# Nanobody design review: the FliS interface

An arginine on a helix of the flagellar secretion chaperone FliS distinguishes this site: it offers the starting nanobody a salt bridge, a packing surface and hydrogen bonds to the CDR2 backbone. Every structure here is computed, and every effect on binding is a model's judgement of the interface rather than a measurement.

Target sequence: MTMNNPYQTYRNNAILTATKEELTLMLYDGALKFCNQSIRALEDKNFELAHQLNMRVQDIIQEFQLSLDDQYEISGSLALLYDYLLRRTIEGNIQKSIEIMEEVRELLKELRDTWKEAMQLAKKKPVAQVVNE

Starting nanobody: EVQLVESGGGLVQPGGSLRLSCAASGFTTDNYVDSWVRQAPGKGLEWVATIISLIEYIDYVDSVKGRFTISRDNAKKSLYLQMNSLRAEDTAVYYCARGSHLSYPGFYRGQGTLVTVSS

Computed backbone of the complex, before any changes:
């Protein structure tokens, strides 16, 4: 029943030592994976598989929407972007449109790449505990 | 209100099998990071396995790969650890742990279930 932070005692699993920001990057990568697979399924005219994979993309986008917090000034802009992304993902599924899903993929990639760059820049900032050896 | 309850531990001979269960209640979403961790007598906590169903992620500590299988049943709100080919070094109290993207990196943990592998 008591919540604990196990990251202080685990040393050999990236997810248990990951920050929230690193988990977010993993979720972007998962969405891109499913989006790519959905596009391939559409190309193969496997519409049942394409639908299942599209639903996985939608689930991840909805997780991003749930994780937004109104205490961040940029949350309003991200909320609009995630809403657009979800609506396009749904429309791509309804129309079975490769073109719409390619738009979704490009937006997800831009978000993922921007997030990754921001994480790398944050690691370069001087902090008292950035001492290696 | 949230609760994790482990079960399925016991005494088993080397080479035997056990299936651990973790019943989750009071959680409001289905998108979790679920793990098994264990603590051998006199030792610290060791990570065993993690599943993130949202992205189809599963990973194990090397010492249990090929012997243990983590799984989740969302309808039953349960997490499982199938443990095969058990060895004496697997003796530990096993805990399930659950976090989410919203509460990350914080995890809830149950009270544990004891697995003893002994002749």
């Amino acid at each position: 029943m008591t919540m604990n932070n196990p990251y202080q005692t685990y040393r050999n699993n990236a997810i248990l030592t990951a920050t929230k920001e690193e988990l977010t990057l993993m979720l972007y990568d998962g969405a891109l994976k499913f989006c790519n697979q959905s596009i391939r399924a559409l190309e193969d005219k496997n519409f049942e598989l394409a639908h299942q994979l599209n639903m996985r993309v939608q689930d991840i986008i909805q997780e991003f929407q749930l994780s937004l917090d109104d205490q961040y000034e940029i949350s309003g802009s991200l909320a609009l972007l995630y809403d657009y992304l979800l609506r396009r993902t749904i429309e791509g599924n309804i129309q079975k449109s490769i073109e719409i899903m390619e738009e979704v993929r490009e937006l997800l990639k831009e978000l993922r790449d921007t997030w990754k760059e921001a994480m790398q820049l944050a690691k370069k900032k001087p902090v008292a505990q950035v001492v290696n050896e | 209100e949230v609760q994790l309850v482990e079960s399925g531990g016991g005494l088993v001979q080397p080479g035997g099998s056990l299936r651990l269960s973790c019943a989750a209640s009071g959680f409001t979403t289905d998108n979790y990071v679920d793990s098994w961790v264990r603590q051998a007598p006199g030792k610290g906590l060791e990570w065993v396995a993690t599943i993130i169903s949202l992205i189809e992620y599963i990973d194990y500590v090397d010492s249990v790969k090929g012997r243990f299988t983590i799984s989740r049943d969302n309808a039953k709100k349960s997490l499982y650890l199938q443990m095969n080919s058990l060895r004496a070094e697997d003796t530990a109290v096993y805990y399930c742990a659950r976090g989410s993207h919203l509460s990350y990196p914080g995890f809830y943990r149950g009270q544990g279930t004891l697995v003893t592998v002994s002749s």

Numbering runs sequentially along each chain, and substitutions always refer to the nanobody. The working design, the best so far, begins as the starting nanobody.

## 1. I55E

If I55E goes ahead, the working design is predicted to remain by far the better binder. In CDR2, I55 rests against target M26, L27, G30 and I60, and makes a backbone hydrogen bond to target K33. With glutamate there, the model finds no reliable binding arrangement, plausibly because burying a charge in this nonpolar pocket is costly. I55 stays.

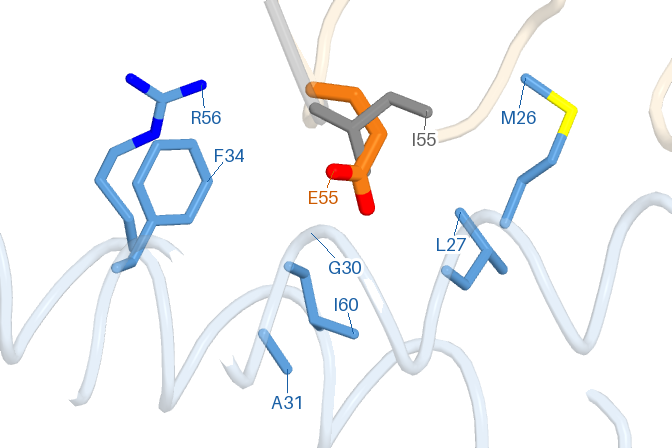
I55E laid onto the earlier pose, with the old side chain gray, the new one orange and target residues, including M26, L27, G30 and I60, blue. Here and below, any dashes link polar atoms that lie close in one sampled model; the description keeps to bonds found in a majority of the models.

## 2. F107D

Next to the working design, the F107D variant is predicted to bind about equally well. F107 in CDR3 lies against target L16, whereas aspartate finds no lasting partner. The pose shifts: binder H101 loses its packing on target K20 but hydrogen-bonds to target E63, and binder L102 gains a backbone hydrogen bond to K20. These gains may offset the losses. F107 is retained.

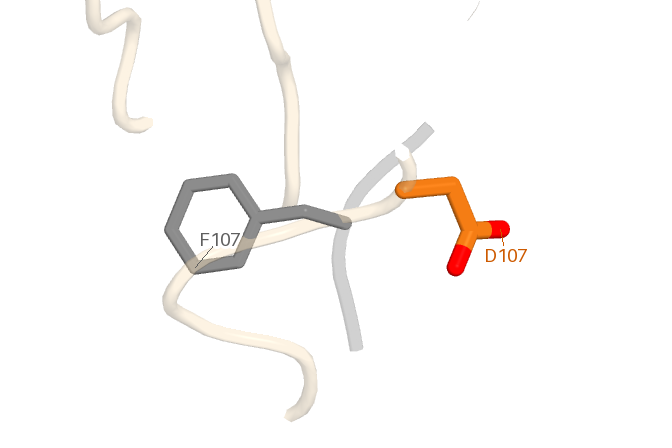
F107D with the old binder laid onto the new pose and no target residue near enough to draw.

## 3. S35R

With S35R, binding is expected to decrease relative to the working design. The small CDR1 serine only grazes target L16, and the arginine variant cannot be placed with confidence. A long, charged side chain may be hard to accommodate beside that leucine. The candidate is set aside.

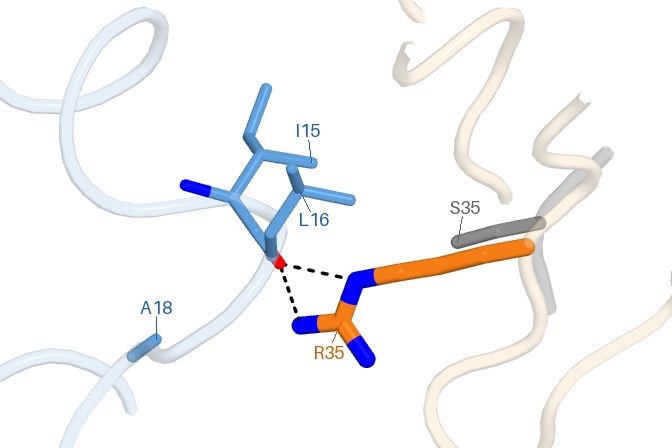
S35R beside target I15, L16 and A18.

## 4. E56D

According to the model, E56D likely enhances binding. In CDR2, glutamate packs against target F34 and R56 and forms a salt bridge with that arginine. Aspartate keeps the bridge and the F34 contact but gives up packing on R56. The shorter acid may hold the charge pair with less flexibility to lose, although the contacts alone do not explain the gain. E56D joins the working design.

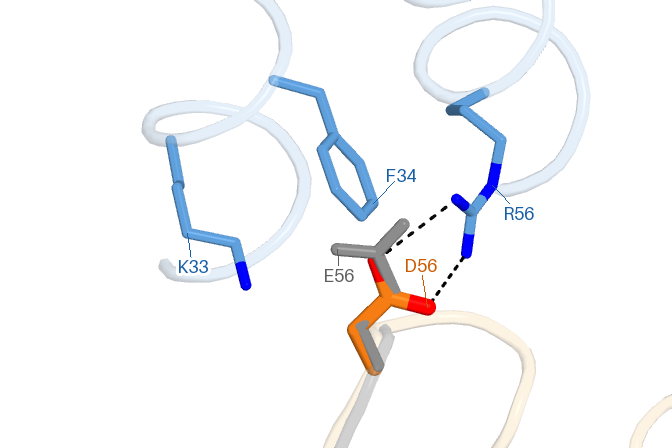
E56D with target K33, F34 and R56.

## 5. I55S and P105I

If I55S and P105I are made together, the candidate is predicted to fall far behind the working design. Serine puts a small polar group where isoleucine fills the pocket around target M26, L27 and I60, while P105 in CDR3 has no stable target contact to lose. No dependable pose emerges. Lost pocket packing is a plausible cause, but removing proline could also reshape CDR3. Neither substitution is kept.

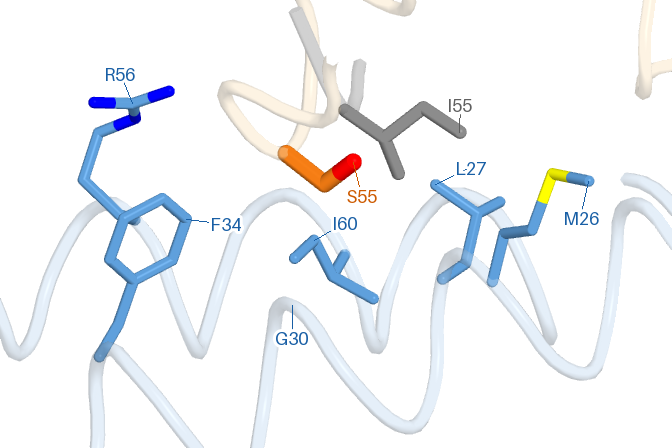
I55S among target M26, L27, G30 and I60.

## 6. I55D and F107L

Compared with the working design, the variant carrying I55D and F107L is predicted to bind far worse. Aspartate brings a charge to the nonpolar pocket, leucine replaces an aromatic ring in CDR3, and the model cannot settle on a complex. The resemblance to I55E points toward position 55, though F107L is not tested alone. Both are dropped.

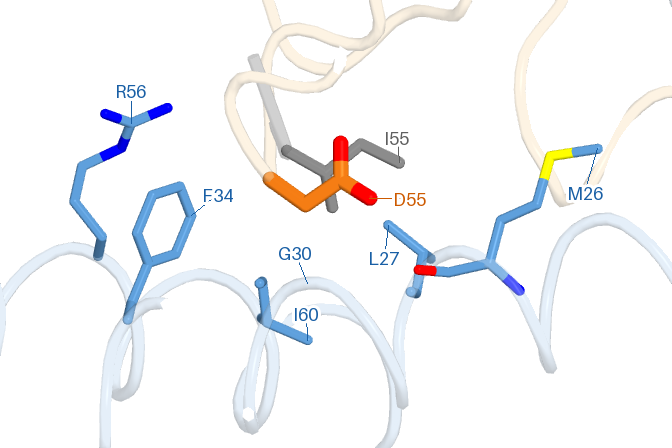
I55D facing target M26, L27, G30 and I60.

## 7. L102Y

Once L102Y is introduced, binding is expected to stay about level with the working design. L102 in CDR3 packs against target S67, while tyrosine only brushes target E63, L66 and S67. Binder I52 also loses contact with target I15. The larger ring appears tolerated without finding a snug fit, and leucine stays.

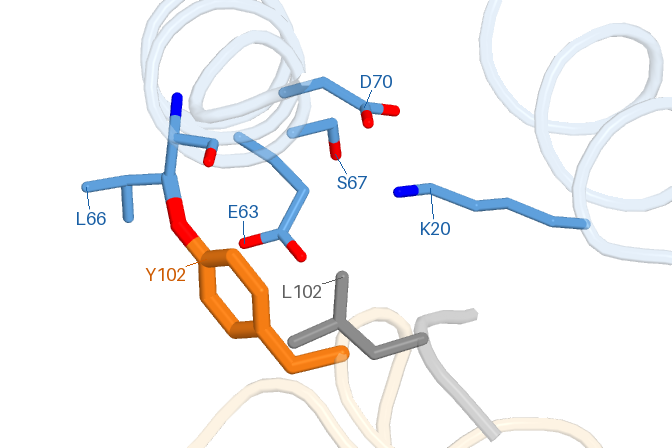
L102Y near target K20, E63, L66 and S67.

## 8. I55Y and H101Q

The model suggests that I55Y with H101Q greatly diminishes binding. In the working design, H101 of CDR3 packs against target L23, L27 and E63 and hydrogen-bonds to target T24 and S67. The candidate has no trustworthy pose to compare. Tyrosine may be too bulky for the isoleucine's pocket, and glutamine may not reproduce the histidine's contacts, but the effects cannot be separated. Neither goes forward.

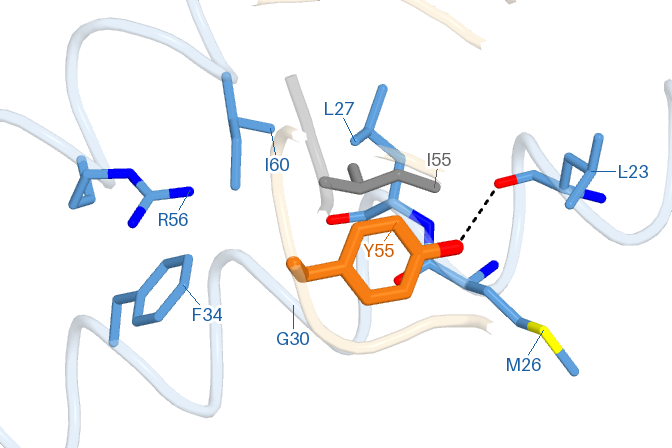
I55Y with target L23, M26, L27, G30 and I60.

## 9. S100G and H101L

If S100G and H101L go ahead, the working design is predicted to be outperformed. In CDR3, S100 has no steady partner, and glycine lightly touches target L23. L101 keeps the packing on target L23 and E63 but gives up the histidine's hydrogen bonds and L27 contact.

The pose shifts, so binder L102 gains packing on target L23 and T24 and a backbone hydrogen bond to E63, while binder I52 leaves target I15. A flexible glycine beside a nonpolar leucine may let the loop seat better. Credit belongs to the pair, and both enter the working design.

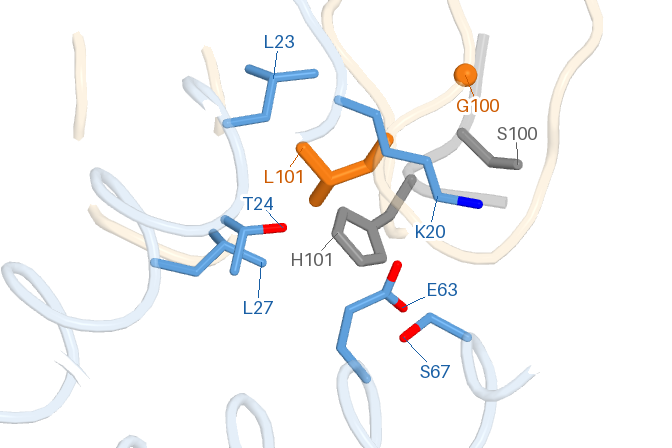
H101L and S100G beside target L23, T24, L27, E63 and S67.

## 10. G99R

Next to the working design, the G99R variant is predicted to bind better. Glycine at this CDR3 position makes no persistent target contact, whereas arginine hydrogen-bonds to the backbone of target I15, L16 and A18. Here a target helix gives way to a loop, and such places often expose carbonyl oxygens that suit arginine's positive, hydrogen-donating tip. That match probably explains the gain, and G99R is carried forward.

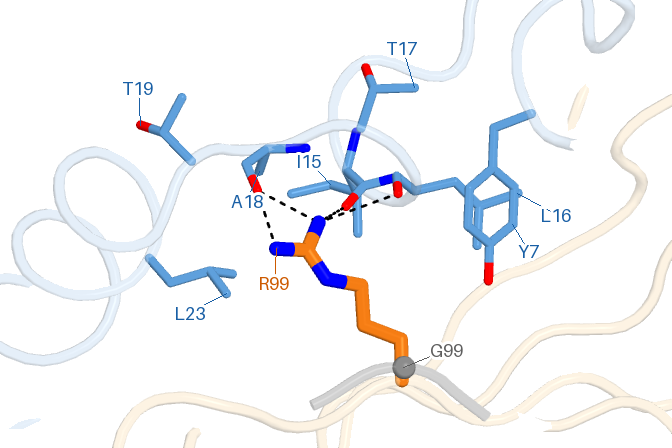
G99R with target I15, L16, T17 and A18.

## 11. D56E and L102H

With D56E and L102H in place, binding is expected to drop below that of the working design. The restored glutamate keeps the salt bridge to target R56. Binder L102 by now packs against target K20, L23, T24, L27, E63, F64 and S67; histidine retains only L27 and S67 and loses the backbone hydrogen bond to E63. Binder S103 loses its backbone bond to E63 too.

A polar ring seems a poor match for this broad contact, but the candidate also undoes the favorable E56D, so both changes may contribute. D56 and L102 stay.

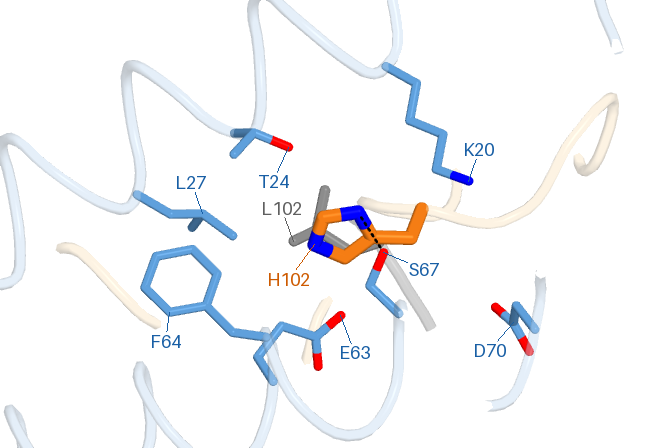
L102H among target K20, T24, L27, E63, F64 and S67.

## 12. Y57F

From what the model says, Y57F likely has little effect on binding. The CDR2 tyrosine lies against target I15 and M26, and phenylalanine keeps only M26. The hydroxyl and the I15 contact therefore appear dispensable. The working design keeps Y57.

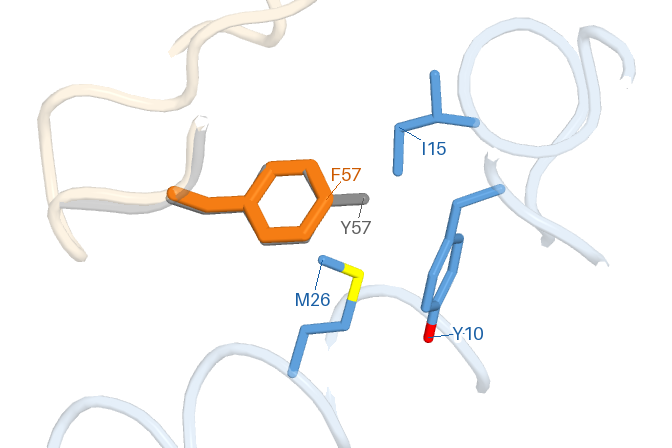
Y57F near target Y10, I15 and M26.

## 13. S53Q and L54W

If S53Q and L54W are combined, the working design is predicted to remain much the stronger binder. In CDR2, glutamine loses the serine's backbone hydrogen bond to target R56. Tryptophan preserves the leucine's backbone bond to R56 and its packing on target L27, D59 and E63, but not I60. Binder N31 also loses its hold on target E63, and binder L101 leaves target L23. The added bulk may unseat neighboring loops, though neither substitution is isolated. Both are set aside.

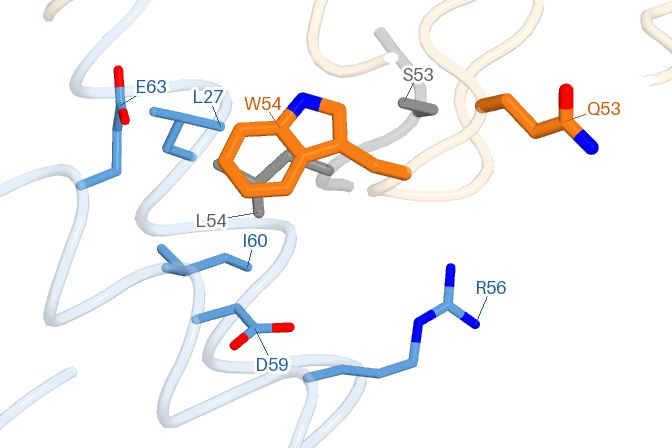
L54W and S53Q with target L27, R56, D59, I60 and E63.

## 14. S103G

Set beside the working design, the S103G variant is predicted to bind about as well. S103 in CDR3 hydrogen-bonds to target E63 through both backbone and side chain, and touches target L66. Glycine keeps only the backbone bond, which suggests that the side chain adds little. S103 remains.

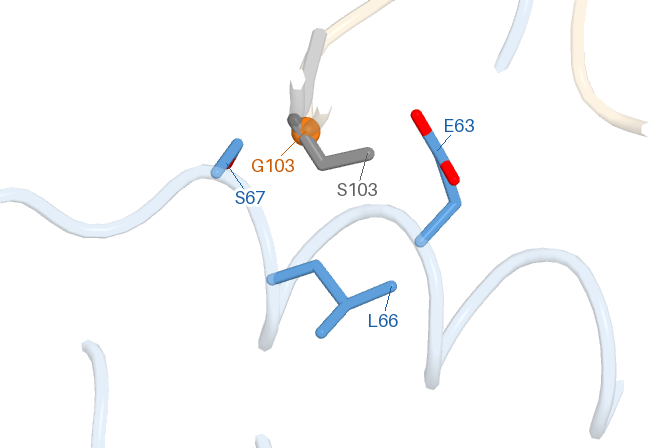
S103G beside target E63, L66 and S67.

## 15. T50V and I55G

Once T50V and I55G are introduced, binding is expected to fall sharply relative to the working design. In CDR2, valine keeps the threonine's contact with target I15 and adds L16. Glycine keeps the backbone hydrogen bond to target K33 but loses all packing on M26, L27, G30 and I60. Binder R99 also loses its bond to target I15. The emptied pocket is the likeliest cause, although T50V may share responsibility. Neither is adopted.

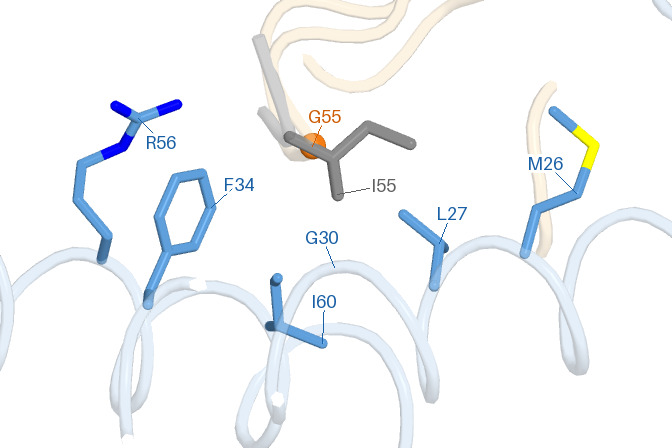
I55G with target M26, L27, G30 and I60.

## 16. R99K

The model indicates that R99K likely leaves binding about unchanged. Lysine keeps the hydrogen bond to the backbone of target A18 but not those to I15 and L16. A long, positive side chain reaching this helix end may matter more than the full set of bonds. R99 is retained.

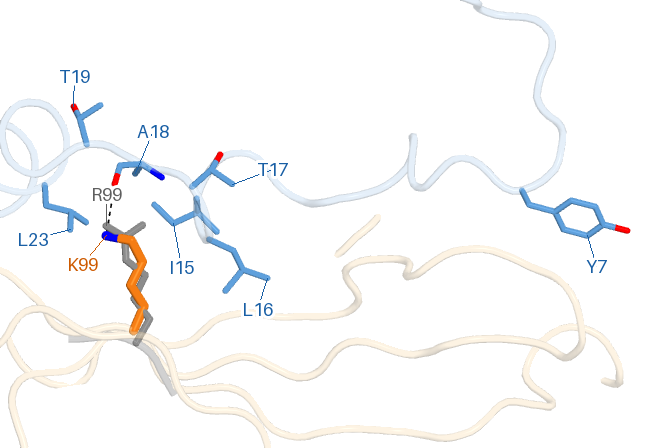
R99K near target I15, L16, T17 and A18.

## 17. I55L

If I55L goes ahead, the working design is predicted to remain the better binder. Leucine keeps contact with target M26, L27 and I60 and the backbone bond to K33, but misses G30. Binder V33 and L45 gain contacts near the target's N-terminus, while binder L54, L101 and L102 lose packing on target L27, L23 and E63, respectively. Since the two side chains differ only in branching, the pocket appears sensitive to shape as well as polarity. I55 stays.

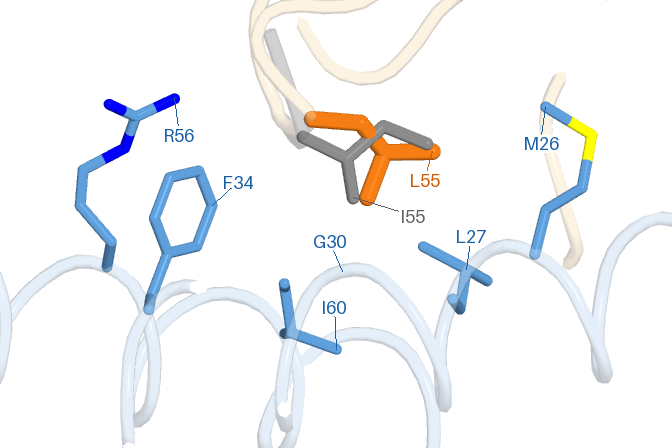
I55L among target M26, L27, G30 and I60.

## The resulting design and what FliS favors

The best design overall is candidate 10, which carries E56D, G99R, S100G and H101L. It is predicted to bind far better than the starting nanobody, and its interface is modelled with confidence.

Final nanobody: EVQLVESGGGLVQPGGSLRLSCAASGFTTDNYVDSWVRQAPGKGLEWVATIISLIDYIDYVDSVKGRFTISRDNAKKSLYLQMNSLRAEDTAVYYCARRGLLSYPGFYRGQGTLVTVSS

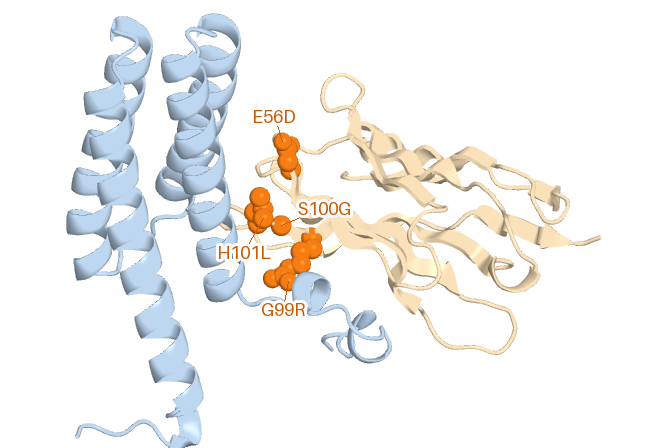
The whole final complex, with the target pale blue, the binder pale orange and side chains that differ from the start as orange spheres.

In CDR2, the predictions favor isoleucine at binder position 55, filling the pocket of target M26, L27, G30 and I60. Beside it they favor a short acid at 56 to pair with target R56, with S53 and L54 left in place to hydrogen-bond to that arginine.

In CDR3, they favor arginine or lysine at 99 to reach the target backbone around A18, and glycine with leucine at 100 and 101. Leucine at 102 then packs broadly across the target helices bearing L23 and E63. Binder positions 57, 103 and 107 each tolerate the substitution tried there alone.

The predictions argue against arginine at binder position 35, added bulk at 53 and 54 together, and histidine at 102 paired with the longer acid at 56. Above all, they discourage replacing I55: every candidate that does so is predicted to bind worse, even with a side chain as similar as leucine.